Our target is DNA topoisomerase 6 subunit A, from bacteria, possibly a single domain of it.

Target sequence: MGGVPTRATRRFIRLLSDKQNLPVYCFVDCDPYGFTNIYRTLKVGSGNAAHINRFLCVPRTRFLGVTPQDITDFGLQDATHPLSATDIKRAQDALRNDPFIMANPQWIAAIKQLLQMGVRAEQQALAKWGLNYVIDDYLPKKLANTNGFLP

Starting binder: SRDYLFFKDGKGKIKPLPFSFNDDDDDDVDEFYKKFLKKIKKLKKDSDDDDGNSKLIFVPPLTEEQYKEVLKELNQ

In silico complex, binder last:
Amino acid sequence: MGGVPTRATRRFIRLLSDKQNLPVYCFVDCDPYGFTNIYRTLKVGSGNAAHINRFLCVPRTRFLGVTPQDITDFGLQDATHPLSATDIKRAQDALRNDPFIMANPQWIAAIKQLLQMGVRAEQQALAKWGLNYVIDDYLPKKLANTNGFLP
Amino acid sequence: SRDYLFFKDGKGKIKPLPFSFNDDDDDDVDEFYKKFLKKIKKLKKDSDDDDGNSKLIFVPPLTEEQYKEVLKELNQ
């Protein structure tokens, strides 16, 4: 399963965040893997407590998309797929056992919204008009309203 | 496969910047960081970005179809 940032990737982005004071956002698929494996690892590191390295995460990262609310806001309903059994288990496990998720009411609400909708959306759902739509329309709209980001 | 940092400048232009690291090799991170900084500094100068409006967006590896589309745009 790809896309989880490696230690080197996390350290590289951390240097940019710390040394260049650049805001960092994360743009991944709207599914439990994107939330709990990709974003979570970038934000707070891999594993639970014993293996978290202080500099192997990017704490100031925020989740730009794709959020469950984006499915509604950007009309993605026709370009979603049903959540698999594995997706549902990941989402439920995160709500029950992941300290990062459990500490963040906005994440709890987003994951519950995804489970209620019963679907996932790939970044490709936004890119049905090509990468130009993502770059020229979606990302600018999201960046103009940072209240829609998840912590 | 490659990850991307999409760099948004002060004028709102977004440029996809690919990168990858092999097997968590920490020795390459500092060298690549310095090279990447030169690229970012040039992009800031070209956009007349005065300070704090630049942003980075991490985008992990794409599907095969998406990856081909990104390669097509980068080769233009």

Everything here is computed: the complexes are predicted structures, and the verdicts on binding are read from those models, not measured.

The first candidate carries one substitution, E73M. E73 sits on the binder's helix 2, where it only grazes the target's L131 and N132. Honestly, the E73M mutant looks like a wash in the predictions, so the reference stays as it is. M73 now rests against the target's L131 and I135, but the binder's D24, far along the chain, loses its modelled contacts with T6 and R7. The greasy gain may simply be offset there.

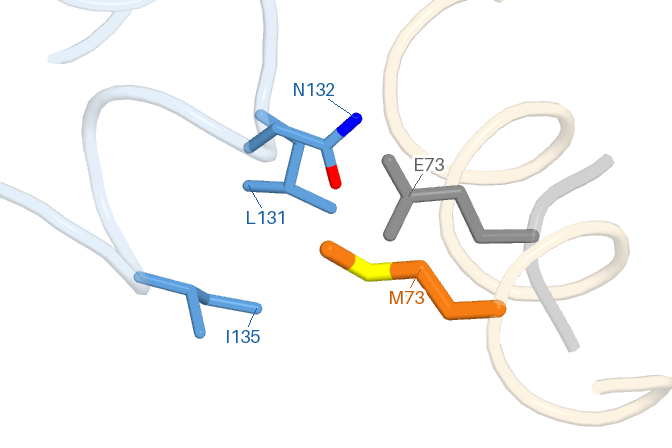
E73M on the binder, with the old side chain in gray, the new one in orange and the target's L131, N132 and I135 in blue. The close-ups each come from a single predicted structure, whose polar contacts are dashed; a bond that most other predictions lack is treated as absent in the text.

Back to the reference, now with two substitutions together, F58I and E69L. F58, on strand 3, reaches the target's T9, I13 and L42, while its backbone pairs with Y25 and F27. E69, on helix 2, lies against G130 and L131 and hydrogen-bonds to the backbone of L131. Mutant F58I plus E69L; the predicted target binding is greatly diminished. I58 keeps the backbone pairing but touches only I13, and L69 has little left beyond a brush with L131. The likely reason is lost aromatic bulk, a lost polar contact, or both; the pair can't tell us which.

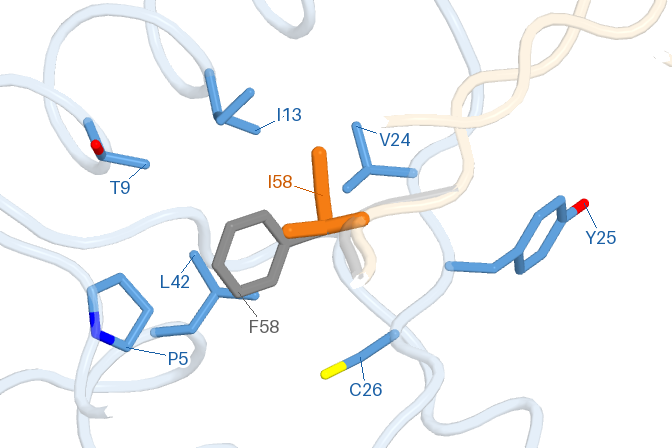
F58I on the binder, beside the target's P5, T9, I13, V24, Y25, C26 and L42.

Next, V70I, again on the reference. V70 is on helix 2 and packs against the target's L131. The binder with V70I matches the running best, as far as the models can tell, and the reference stands. I70 still packs on L131, so one greasy side chain seems to stand in for another. D24 loses some contacts here too, without a visible penalty.

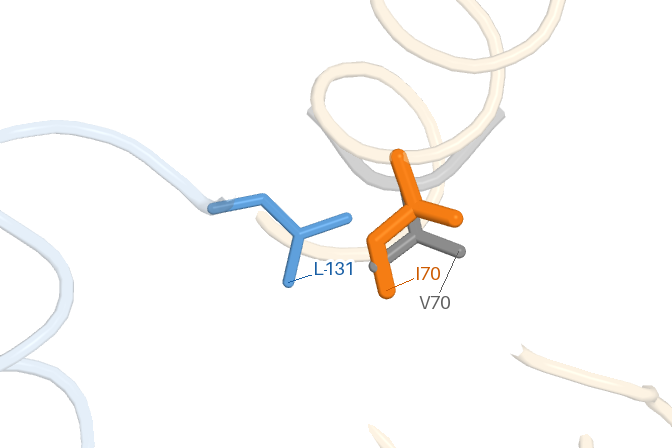
V70I on the binder, facing the target's L131.

Now Y33E, on helix 1. In the reference, Y33 lies against the target's F12, L15 and L16 and hydrogen-bonds to Q20. Y33E — predicted call: worse. We don't carry it on. E33 does find a salt bridge to the target's R11 and still touches F12 and L15, but it gives up L16 and Q20. My inference is that one new charge pair doesn't repay the loss of a broad aromatic ring on a greasy patch.

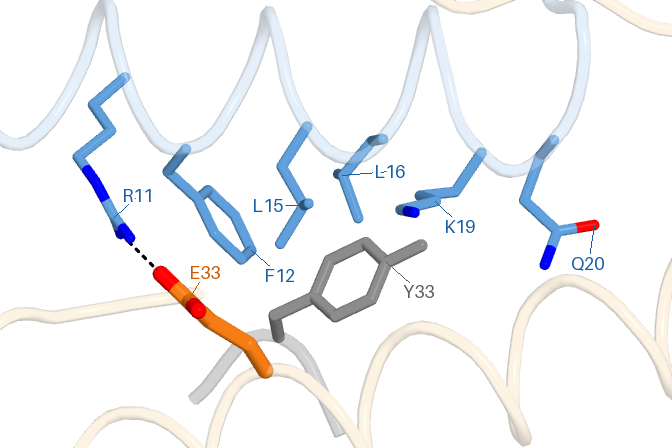
Y33E on the binder, with the target's R11, F12, L15, L16, K19 and Q20.

Back to position 58 with F58D alone. The same phenylalanine is at stake, with its contacts to the target's T9, I13 and L42. Honestly, the F58D mutant looks like a big step backward in the predictions. The model can't place the binder reliably on the target, so there are no new contacts to trust. A negative charge in a greasy pocket is a plausible culprit.

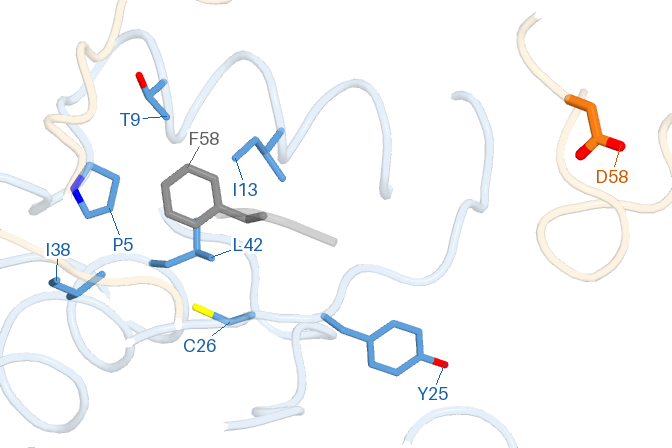
F58D, with the variant laid onto the earlier design's pose, near the target's P5, T9, I13, Y25, C26, I38 and L42.

The next candidate pairs D24Y with P60E. D24, in a binder loop, forms a salt bridge with the target's R7, hydrogen-bonds to the backbone of R7 and A8, and touches T6. P60, on strand 3, packs on G3, V28 and I38. Mutant D24Y plus P60E; the modelled target binding is greatly diminished. Y24 has no lasting contact with the target. E60 gains hydrogen bonds, to F27 through its backbone and to the backbone of D29 through its side chain, but its charge sits close to D29's own negative charge. Losing one salt bridge and adding a repulsion could both hurt; we can't split the blame.

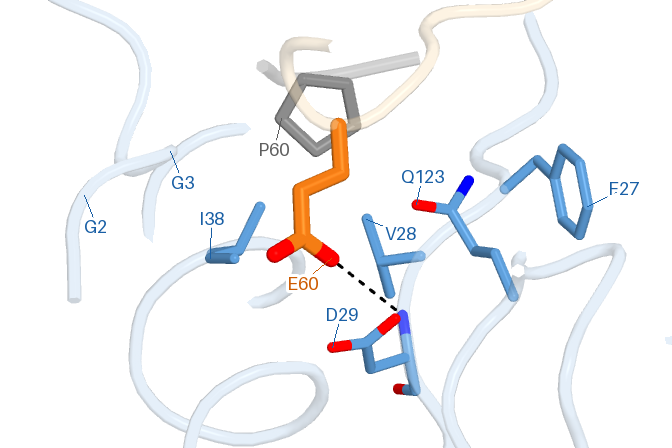
P60E on the binder, near the target's G2, G3, F27, V28, D29, I38 and Q123.

Then F19Q, a single substitution in a binder loop. F19 packs on the target's T9 and F12. The binder with F19Q underperforms the running best by a wide margin in the predictions. Here too the model loses its grip on where the binder sits, so we can't read contacts for Q19. Swapping an aromatic ring for a polar chain next to F12 is the probable problem.

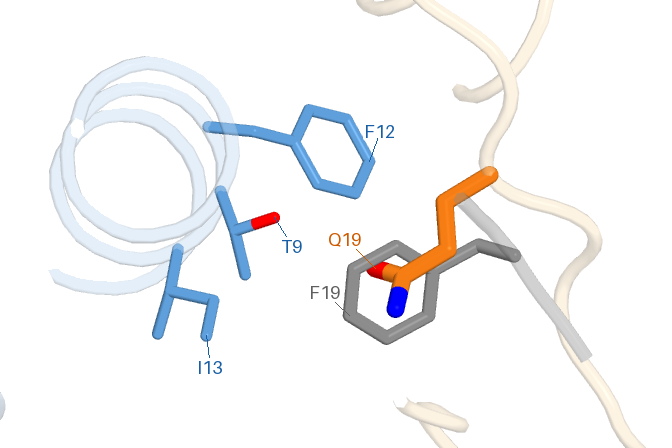
F19Q on the binder, with the target's T9, F12 and I13.

Two neighbors on strand 3 change next, K55W and L56K. K55 lies along the target's P23, Y25 and L143. L56 packs on L16, L22 and V24, and its backbone pairs with P23 and Y25. K55W with L56K — predicted call: much worse. W55 holds no stable contact, and K56 merely grazes Y25, its backbone pairing gone. A charged lysine probably suits that greasy spot poorly, though W55 may share the fault.

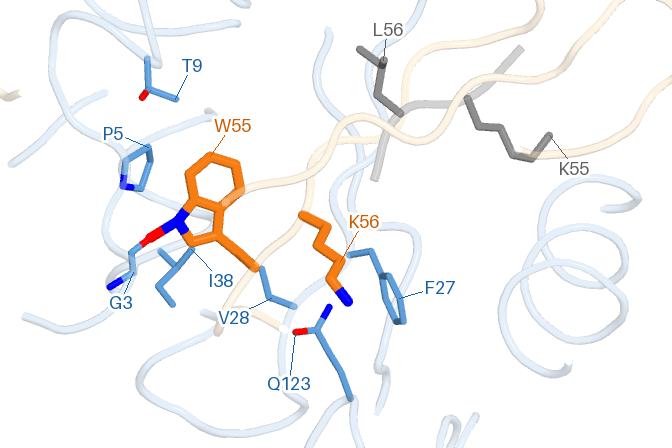
K55W and L56K, with the old binder laid onto the new pose, near the target's G3, P5, T9, F27, V28, I38 and Q123.

The next candidate has S54A and E69R. S54, in a loop, lightly touches the target's L22 and P23, while E69 makes the helix 2 contacts we met earlier, with G130 and L131. Honestly, the mutant with S54A and E69R looks like a large step backward in the predictions. A54 touches what S54 touched. R69 still packs on L131 but loses G130 and the hydrogen bond to the backbone of L131, and D24 lets go of T6 and R7. The lost hydrogen bond may matter, but the two edits weren't separated.

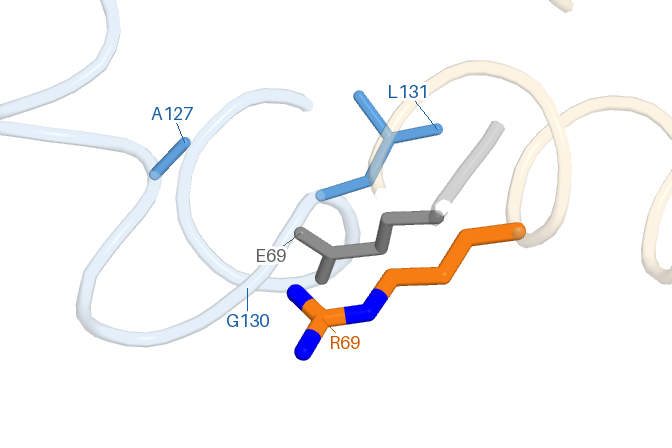
E69R on the binder, beside the target's A127, G130 and L131.

Position 58 again, with F58L alone on the reference. Remember what F58 holds: the target's T9, I13 and L42, plus the strand pairing. Mutant F58L; the predicted target binding is greatly diminished. L58 keeps I13, L42 and the backbone pairing, and loses only T9. So greasy character alone doesn't appear to be enough here; the flat bulk of the ring seems to count.

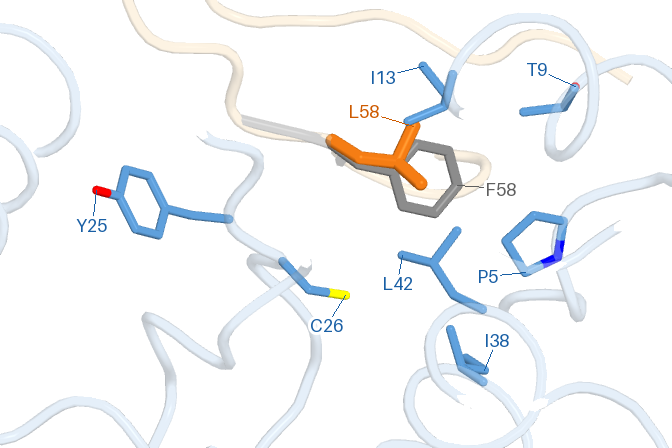
F58L on the binder, with the target's P5, T9, I13, Y25, C26, I38 and L42.

Now F6I and L56N together. F6, on strand 1, packs on the target's L139. L56 is the strand 3 leucine set among L16, L22 and V24. The binder with F6I and L56N underperforms the running best by a long way, on prediction. Neither new residue settles anywhere the model trusts. A polar asparagine among greasy neighbors is one likely cause, but F6I changes at the same time.

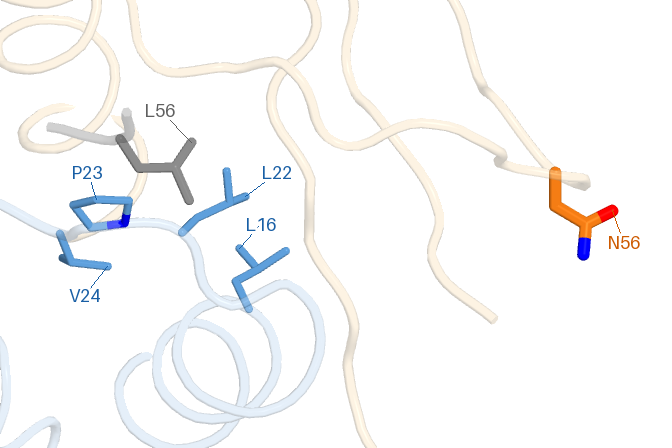
L56N, with the variant laid onto the earlier design's pose, near the target's L16, L22, P23 and V24.

I14T and F32W come next. I14, on strand 2, packs on the target's I135, L139 and P140, and F32, on helix 1, packs on F12. I14T with F32W — predicted call: worse. W32 still sits on F12, while T14 holds on to I135 only. The smaller, more polar threonine is the likelier weak point, but that is a reading of contacts, not a separate test.

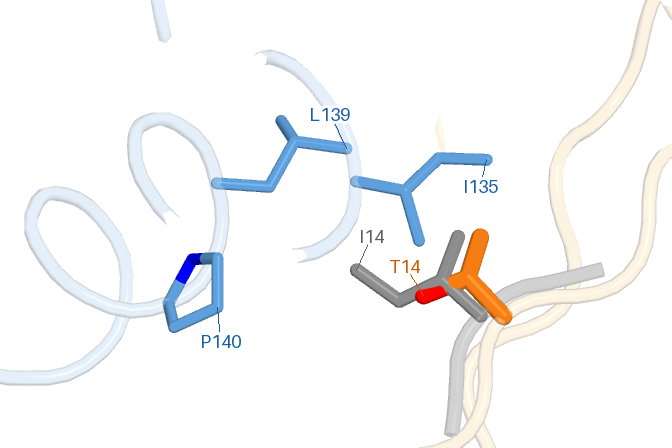
I14T on the binder, facing the target's I135, L139 and P140.

On to V59M, on strand 3, where V59 packs on the target's F27. Honestly, the V59M mutant looks like a step backward in the predictions. M59 packs on F27 as well, and the only change elsewhere is P16 losing I135. The contacts don't really explain this one.

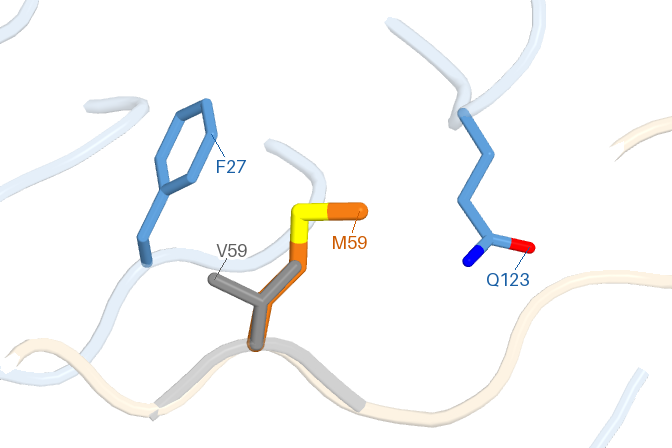
V59M on the binder, with the target's F27 and Q123.

The next candidate is F21M, in the same loop as F19. F21 packs on the target's A8, T9 and F12. Mutant F21M; the modelled target binding is greatly diminished. M21 keeps A8 and F12 but loses T9. Methionine is greasy too, so the missing aromatic ring is the natural suspect.

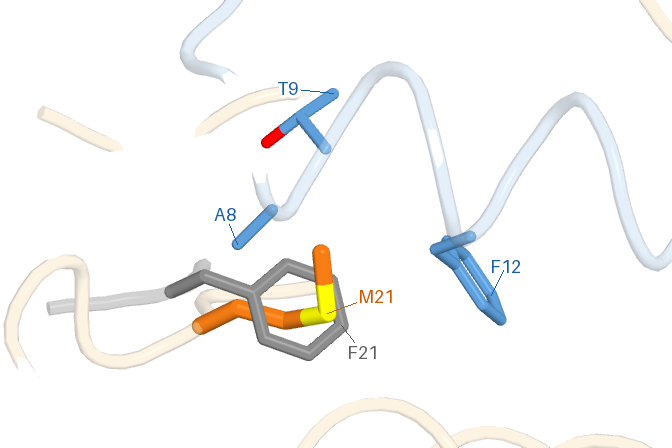
F21M on the binder, with the target's A8, T9 and F12.

Then L37I, on helix 1, where L37 packs on the target's Q20. The binder with L37I matches the running best in the predictions, and the reference doesn't move. I37 still packs on Q20. The two side chains are close in size and equally greasy, which fits a tie.

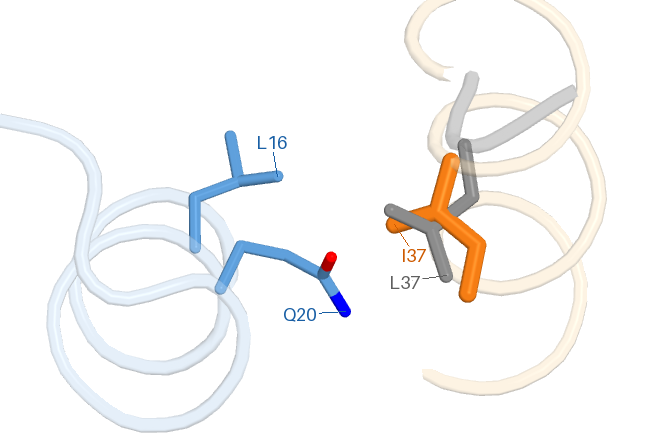
L37I on the binder, beside the target's L16 and Q20.

Now K44R with E73K. K44, on helix 1, barely reaches the target's L22, and E73 is the helix 2 residue that only skims L131 and N132. K44R with E73K — predicted call: better. Both substitutions enter the reference. R44 makes no stable contact yet, whereas K73 hydrogen-bonds to N132, packs on I135 and forms a salt bridge with D136. Opposite charges meeting at D136 would explain the gain, though the pair was never split.

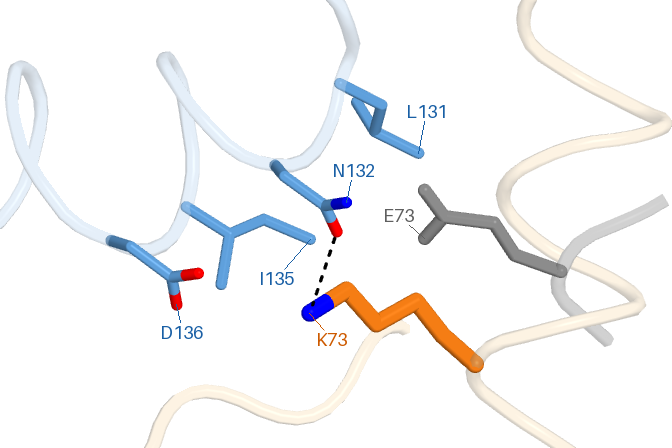
E73K on the binder, with the target's L131, N132, I135 and D136.

On this new reference we place P61N, near the end of strand 3. P61 just brushes the target's G3. Honestly, the P61N mutant looks like an improvement in the predictions, so it joins K44R and E73K in the reference. N61 packs on G2 and hydrogen-bonds to the backbone of G3, something proline's side chain can't do. R44 also picks up L22 and the backbone of Q20, while L5, F6 and I14 each give up a contact.

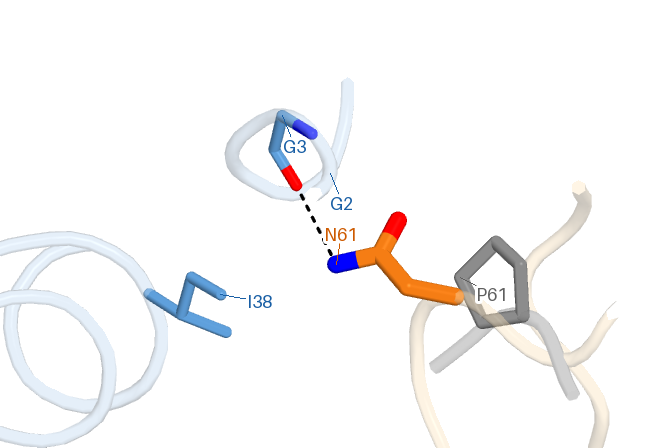
P61N on the binder, near the target's G2, G3 and I38.

F21 returns with F21Q, tested on the updated reference, where F21 packs on the target's A8 and F12. Mutant F21Q; the predicted target binding is diminished. Q21 has only faint contacts with T6, A8 and T9, and F12 is lost. A polar chain seems a poor replacement for a ring beside F12.

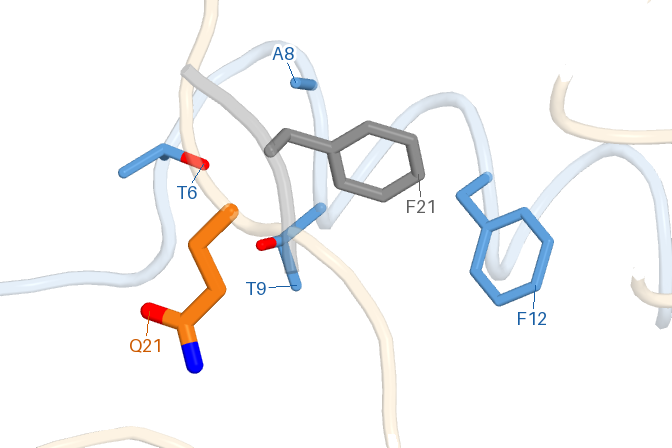
F21Q on the binder, with the target's T6, A8, T9 and F12.

So the best design overall is the starting binder with K44R, E73K and P61N, and its interface is modelled with confidence.

Final binder: SRDYLFFKDGKGKIKPLPFSFNDDDDDDVDEFYKKFLKKIKKLRKDSDDDDGNSKLIFVPNLTEEQYKEVLKKLNQ

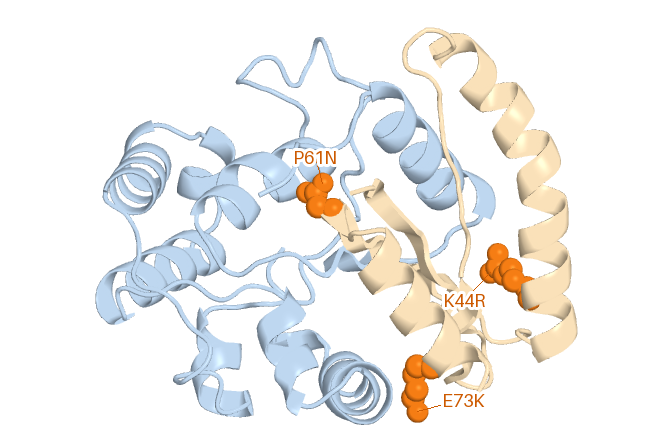
The whole final complex, target in pale blue and binder in pale orange, with the side chains that differ from the start as orange spheres.

What does this target want from a binder? The predictions favor aromatic rings around its F12: F19, F21 and Y33 each lose ground when replaced singly. They also favor phenylalanine at 58, by the target's T9, I13 and L42, where leucine and aspartate each fail alone and isoleucine fails in a pair. Keep L56 greasy among L16, L22 and V24; both polar replacements did badly, though always with a partner edit. Leave V59 alone, even if we can't say why.

On helix 2, position 70 needs something greasy against L131, and valine or isoleucine will do; L37 on helix 1 is similarly tolerant. At 73, a positive charge facing the target's D136 looks best, since methionine only ties. At 61, a side chain that can hydrogen-bond to the backbone of G3 is favored. E69 and D24 are less certain: both changed only in losing pairs, and D24's contacts fade in candidates that still tie. What to avoid is clearer: polar or charged side chains in the greasy core, and negative charge near the target's D29.